The target is a helix-turn-helix protein from Microbacterium, and the sequence used here may be just one domain of it. The binding site is a largely hydrophobic surface formed by several helices and an adjoining loop, and the binder is a helical minibinder of 71 residues.

Target sequence: MPRPPASITDPQSAQKAARLGGLLGAARRSVGISQQRLAEQAGVSIGSVAKLEAGRNPEPGFFLVARVVSALSHAMSAPKRSALQADVHAFFQQ

Starting binder: SDEEAAKLAILFHAAIHGKPFSIKDYRKSVEKEGVSKKEKILLLKVLLKEFPENLSEEEKEKLRKELAALQ

The predicted pose of the binder on its target:
């Protein structure tokens, strides 16, 4: 079972990770694929996808994130990809 | 497109880590993760094109040379 991430004891960092992971989870659910299917398409473990969506991976490697986002992007329509990008960009700036 | 996905990945990484994606992050990820030549090319292109403010002029030139060598 997951233990607390070592670098997410700061409430603000935990909130950011949870909210960003939630955006990924919502996007995945909107295209109707399971975490297992996403992990297979991204070439990563299901545990990595689950931790990322739950905000329990405080320091994900870039290519882990890139592979998951790429697999998701291939399953999404262009308007949905643009909406997700806008949500992430707005979050980062605020 | 693959470029849009890479841009989104850079933004996610920056947001999660609470800092801009840097050349140090790029080097660390390449060293620690098994990455393809295609993945490297894509990341370098997007980093140079969409996030030049994250890089010094020296860093940009080093990455441009690395990108040219991969193509």

The binder's first helix lies across target residues Leu20, Phe62, Val69, Val88 and Phe92, while its second and third helices and the loop between them gather around target Phe63. All structures and effects on binding described here come from a prediction model and its scoring of the interface, with nothing measured. Each round makes one or more replacements in the best binder so far, called the parent, and compares the result with it.

Round 1 tries A15L in the first helix, where the binder's alanine sits against target Leu20, Phe91 and Phe92. The variant is inferior by the score. Leucine reaches Val88 and keeps Phe92 but loses the other two partners, and two hydrogen bonds to the target backbone disappear elsewhere. The space probably suits a small side chain.

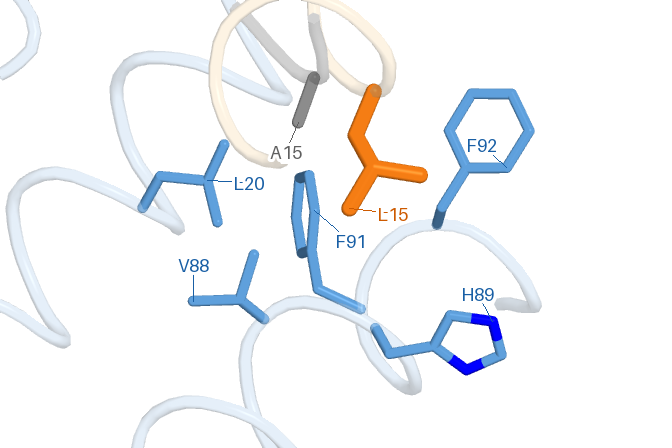
A15L beside target Leu20, Val88, Phe91 and Phe92, with the old side chain in gray, the new one in orange and the target's residues in blue. Each close-up shows one of several predicted models, with close polar atoms joined by dashes; the text follows the consensus of the predictions, so the two can differ.

Round 2 makes V35L, in the loop after the second helix, where the binder's valine touches target Phe63. By the score, this is far inferior to the parent. Leucine still meets Phe63, yet binder Leu8 and Ala9 each lose a contact and Ser29 loses its hydrogen bond. The longer side chain may shift how the whole binder sits.

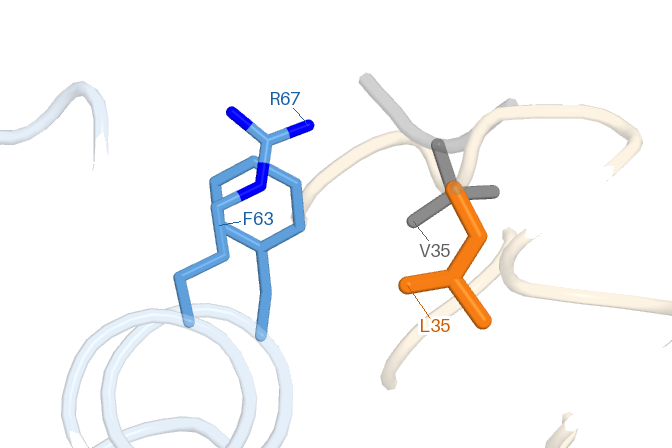
V35L with target Phe63 and Arg67.

Binder Phe21, in the loop after the first helix, rests against target Phe62, and round 3 replaces it through F21V. The result is inferior by the score. Valine keeps the contact, while several first-helix contacts rearrange around target Val65 and Val69. A small branched group likely covers Phe62 less well than an aromatic ring does.

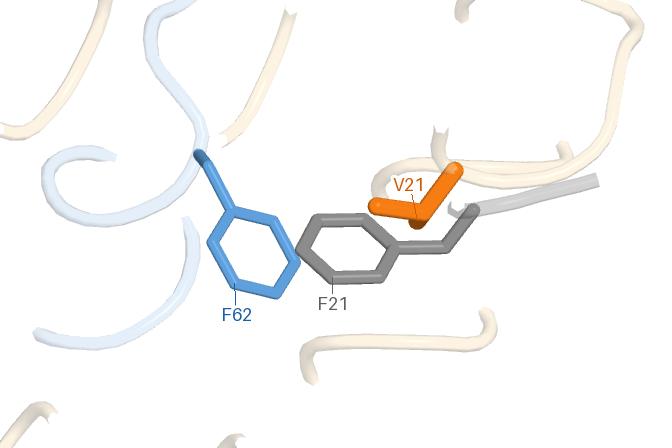
F21V next to target Phe62.

Round 4 combines S22D/Y26F/N54E, at two loop positions and one in the second helix, none in steady contact with the target. The score rates the combination far inferior. The new Phe26 reaches target Phe62, but binder Phe21 loses that same partner, and both new acids stay off the interface. The two rings might compete, though no one replacement can be blamed.

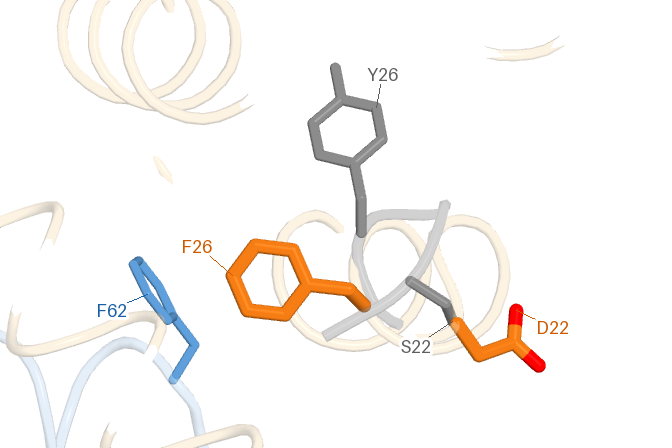
Y26F and S22D with target Phe62, the old binder laid onto the new pose.

In round 5, A5V enlarges an alanine early in the first helix that touches target Ser70. This variant scores as inferior. Valine retains Ser70 and adds Val69, so the contacts do not explain the decline. The starting design remains the parent.

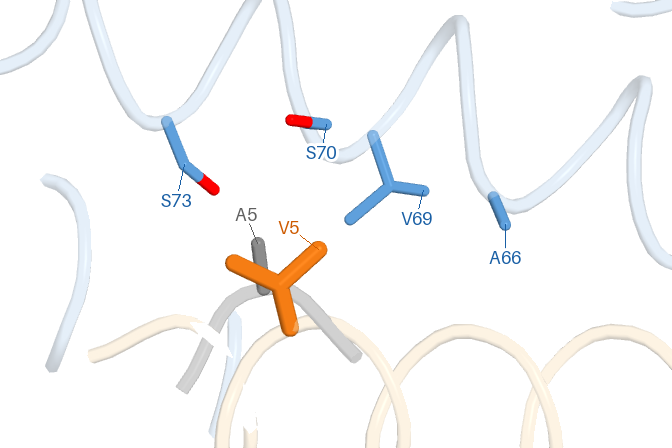
A5V among target Ala66, Val69, Ser70 and Ser73.

Round 6 tries E33D. The binder's loop glutamate lies against target Gly61 and Phe63 and hydrogen-bonds to the backbone of Phe62, Phe63 and Leu64. The variant is about equal by the score, and the parent is kept. Aspartate, one carbon shorter, makes no steady contact, so those hydrogen bonds seem to count for less than their appearance suggests.

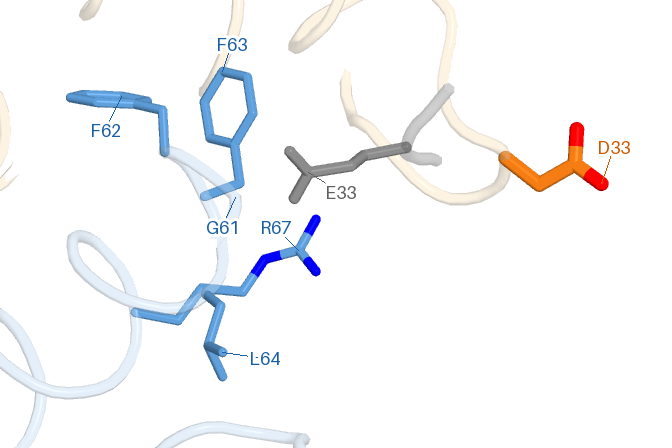
E33D near target residues Gly61 to Leu64 and Arg67.

Round 7 introduces H13W in the first helix, where the binder's histidine leans on target Phe62. Superior by the score, this variant becomes the parent. Tryptophan keeps Phe62 and adds a hydrogen bond to the backbone of target Pro60, while binder Ala9 gains Val69. The indole plausibly suits this spot because it offers both a broad nonpolar face and an NH donor.

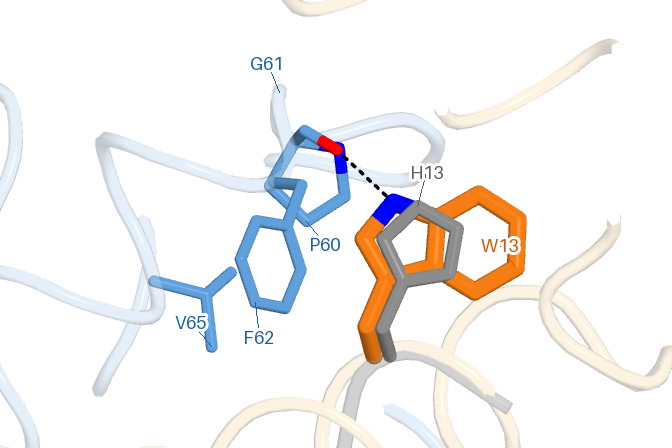
H13W with target Pro60, Gly61, Phe62 and Val65.

Round 8 makes L11E at a first-helix leucine that contacts target His89. The score finds it superior, and it is carried forward. Glutamate hydrogen-bonds to target Gln85 and His89, and binder Phe12 picks up Val65. This edge of the site is polar, so a hydrogen-bond acceptor probably matches it better than a hydrocarbon does.

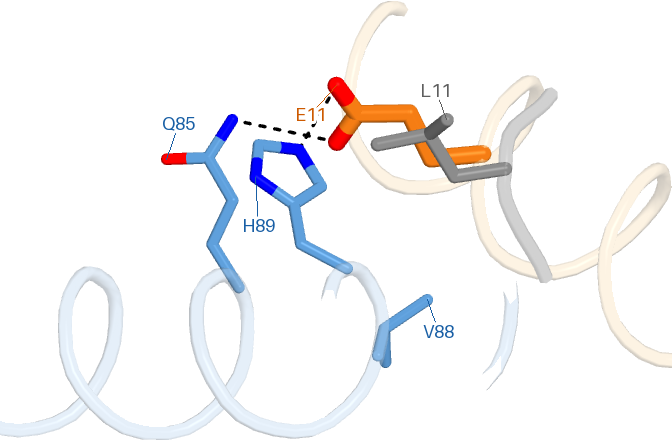
L11E facing target Gln85, Val88 and His89.

Round 9 changes the first helix with D2T/A15Q/H17V. In the parent, Asp2 hydrogen-bonds to target His74, Ala15 touches Leu20, and His17 lies along Glu59 and Pro60, bonding to the latter's backbone. The trio is inferior by the score. Gln15 makes new contacts, including hydrogen bonds to the backbone of target Val88 and Phe92, but Thr2 and Val17 only graze the target. Their lost hydrogen bonds may outweigh the gains, or glutamine may crowd its position; the round cannot separate these effects.

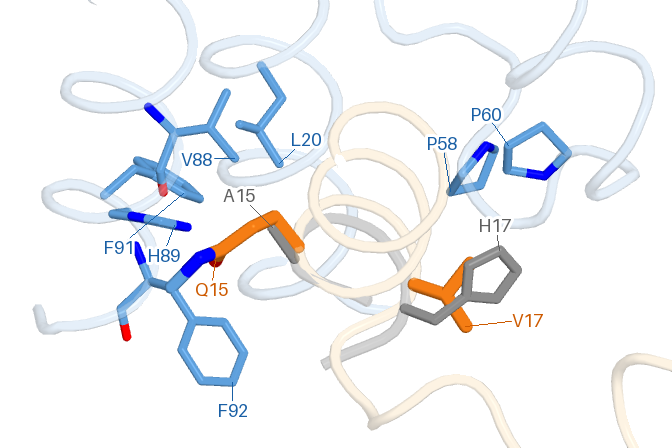
A15Q and H17V with target Leu20, Pro58, Pro60, Val88, Phe91 and Phe92.

Binder Ile16, late in the first helix, sits against target Leu20 and Pro60, and round 10 tries I16N. The outcome is far inferior by the score. Asparagine merely brushes target Lys16, Pro58 and Phe92. Binder Phe12 also loses Leu24, and Trp13 its hydrogen bond. Isoleucine probably fills a nonpolar hollow and steadies its neighbors in a way that a polar amide cannot.

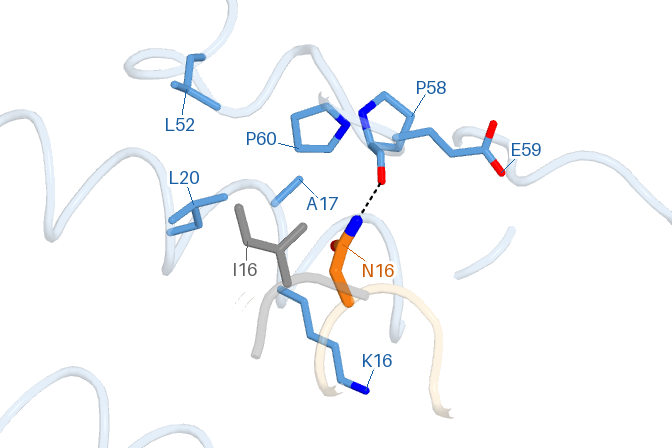
I16N among target Lys16, Ala17, Leu20, Leu52, Pro58 and Pro60.

Round 11 brings A9L/F12M/H17Y to the first helix. The parent's Ala9 touches target Phe62, Ala66 and Val69, its Phe12 meets Leu20, Leu24, Val65 and Val88, and its His17 holds Glu59 and Pro60. By the score the variant is far inferior. The model cannot place it reliably on the target, so there are no new contacts to interpret and no way to divide the blame.

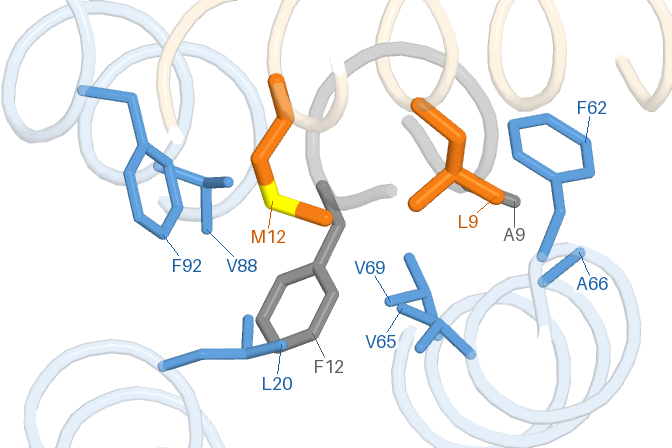
F12M and A9L with target Leu20, Phe62, Val65, Ala66, Val69 and Val88.

Round 12 moves to the third helix with L43V, at a leucine touching target Phe62 and Phe63. This proves superior by the score and gives the new parent. Valine keeps both partners, and binder Tyr26 now reaches Phe63. The shorter side chain may let the second and third helices settle more closely around that ring.

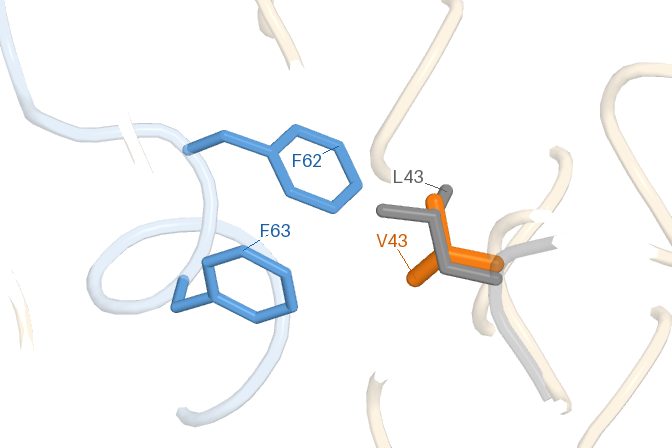
L43V against target Phe62 and Phe63.

Round 13 tests A5T/I23L/S29E. Binder Ala5 touches target Ser70. In the second helix, Ile23 has no steady partner, while Ser29 contacts target Phe63 and hydrogen-bonds to the Phe62 backbone. The set is superior by the score, and all three replacements are carried forward.

Thr5 now meets target Ser73, and Leu23 stays off the interface. Glu29 keeps the backbone bond and stretches along Gly61, Phe62 and Phe63. Binder Glu33 gives up its contact with Gly61 and its bond to Phe62, and forms a salt bridge with Arg67. Acidic groups suit both backbone NH groups and arginine, which could explain the gain, but no replacement was tested alone.

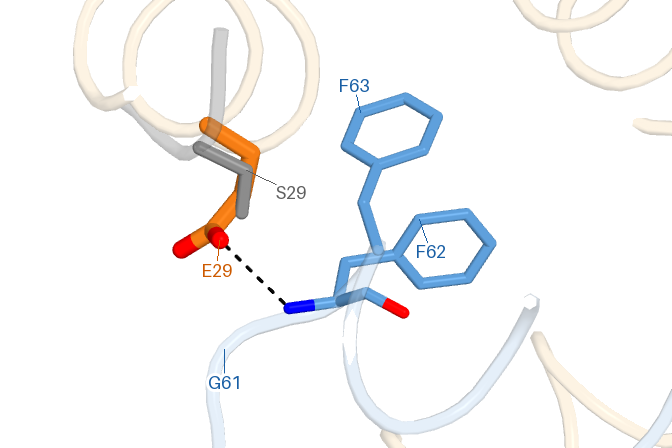
S29E alongside target Gly61, Phe62 and Phe63.

Round 14 applies A9F to the first-helix alanine, which now touches target Phe62 and Ala66. The score is essentially unchanged, so the parent stays. Phenylalanine adds Val65 and Val69, and binder Thr5 and Trp13 gain interactions, but Tyr26 loses Phe63. There appears to be room for a ring here, without any net benefit from filling it.

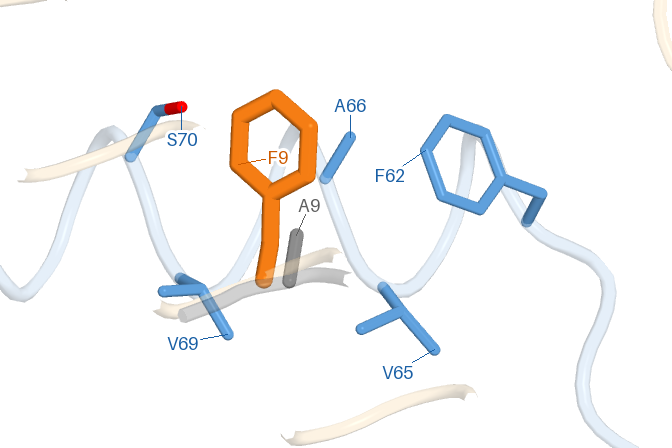
A9F with target Phe62, Val65, Ala66, Val69 and Ser70.

Round 15 combines L8A/E11S/F21Q. In the parent, Leu8 nestles among target Val69, Leu84, Gln85 and Val88, Glu11 bonds to His89 and touches Phe92, and Phe21 covers Phe62. This design is far inferior by the score, and no dependable bound arrangement emerges. Removing two hydrophobic side chains while shortening a hydrogen-bonding one probably takes away too much, though their separate costs are unknown.

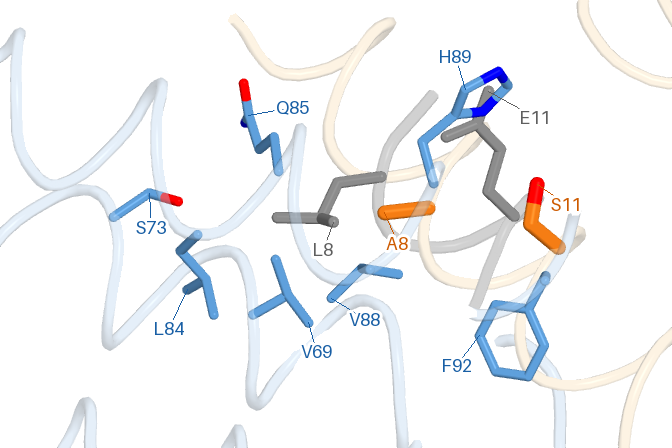
L8A and E11S with target Val69, Leu84, Gln85, Val88, His89 and Phe92.

Round 16 makes A15K/E29Q/K40Y. Binder Ala15 sits against target Leu20, Phe91 and Phe92, Glu29 runs along Gly61 to Phe63 with its backbone bond, and Lys40 in the third helix has no steady contact. The score again comes out far inferior, with the binder's placement uncertain. A long, charged lysine in the nonpolar space at position 15 is a reasonable suspect, given round 1, but the other replacements may contribute.

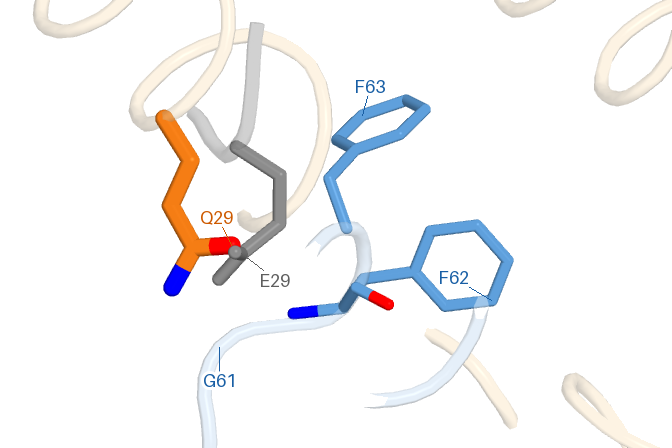
E29Q with target Gly61, Phe62 and Phe63, the variant laid onto the earlier design's pose.

Round 17 tries F12M alone, at a binder ring now surrounded by target Leu20, Leu24, Leu52, Val65 and Val88. It is inferior by the score. Methionine keeps Leu20, Val65 and Val88 and adds Val69, but loses Leu24 and Leu52, and binder Trp13 loses its hydrogen bond. A flexible chain probably fills this pocket less completely than the ring. The decline is smaller than in round 11, hinting that the other replacements mattered there, although the parents differ.

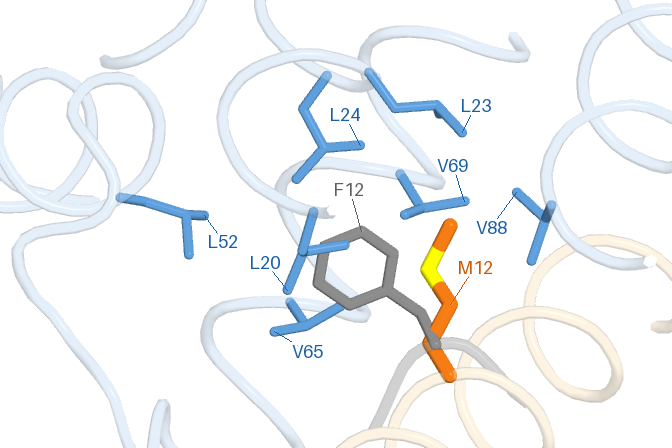
F12M among target Leu20, Leu24, Leu52, Val65, Val69 and Val88.

The best design is therefore the parent from round 13, carrying A5T/L11E/H13W/I23L/S29E/L43V. It is far superior to the start by the score, and its interface is predicted with confidence.

Final binder: SDEETAKLAIEFWAAIHGKPFSLKDYRKEVEKEGVSKKEKILVLKVLLKEFPENLSEEEKEKLRKELAALQ

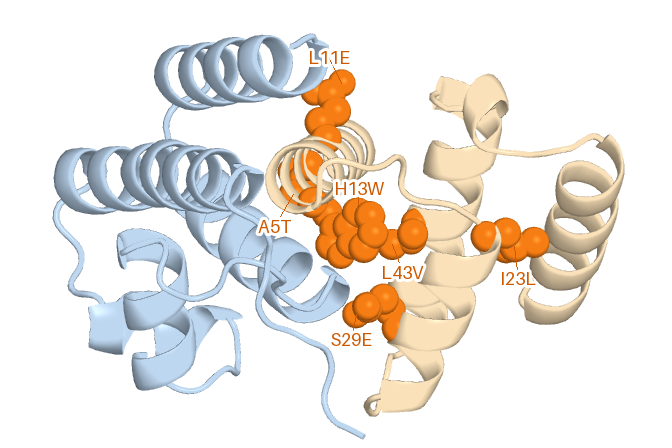
The final complex, with the target in pale blue, the binder in pale orange and the side chains that differ from the start as orange spheres.

Against this target, the predictions favor a first helix with a well-fitted hydrophobic face: binder Phe12 in the pocket lined by target Leu20, Leu24 and Leu52, Ile16 against Leu20 and Pro60, and a small alanine at position 15. Leu8 belongs to this face too, though it was changed only in combination. Target Phe62 is best served by aromatic side chains at binder positions 13 and 21, and target Phe63 by compact valines at 35 and 43.

Around that core, the predictions favor polar groups with a partner in reach: Glu11 toward target His89, the Trp13 NH toward the Pro60 backbone and, less certainly, Glu29 toward the Phe62 backbone. Positions 9 and 33 tolerated the single replacements tried. The changes to avoid are a polar residue at 16, extra bulk at 15 or 35, valine at 5, and loss of the ring at 12 or 21. Added contacts alone do not ensure stronger predicted binding; a side chain's size and polarity need to match its part of the site.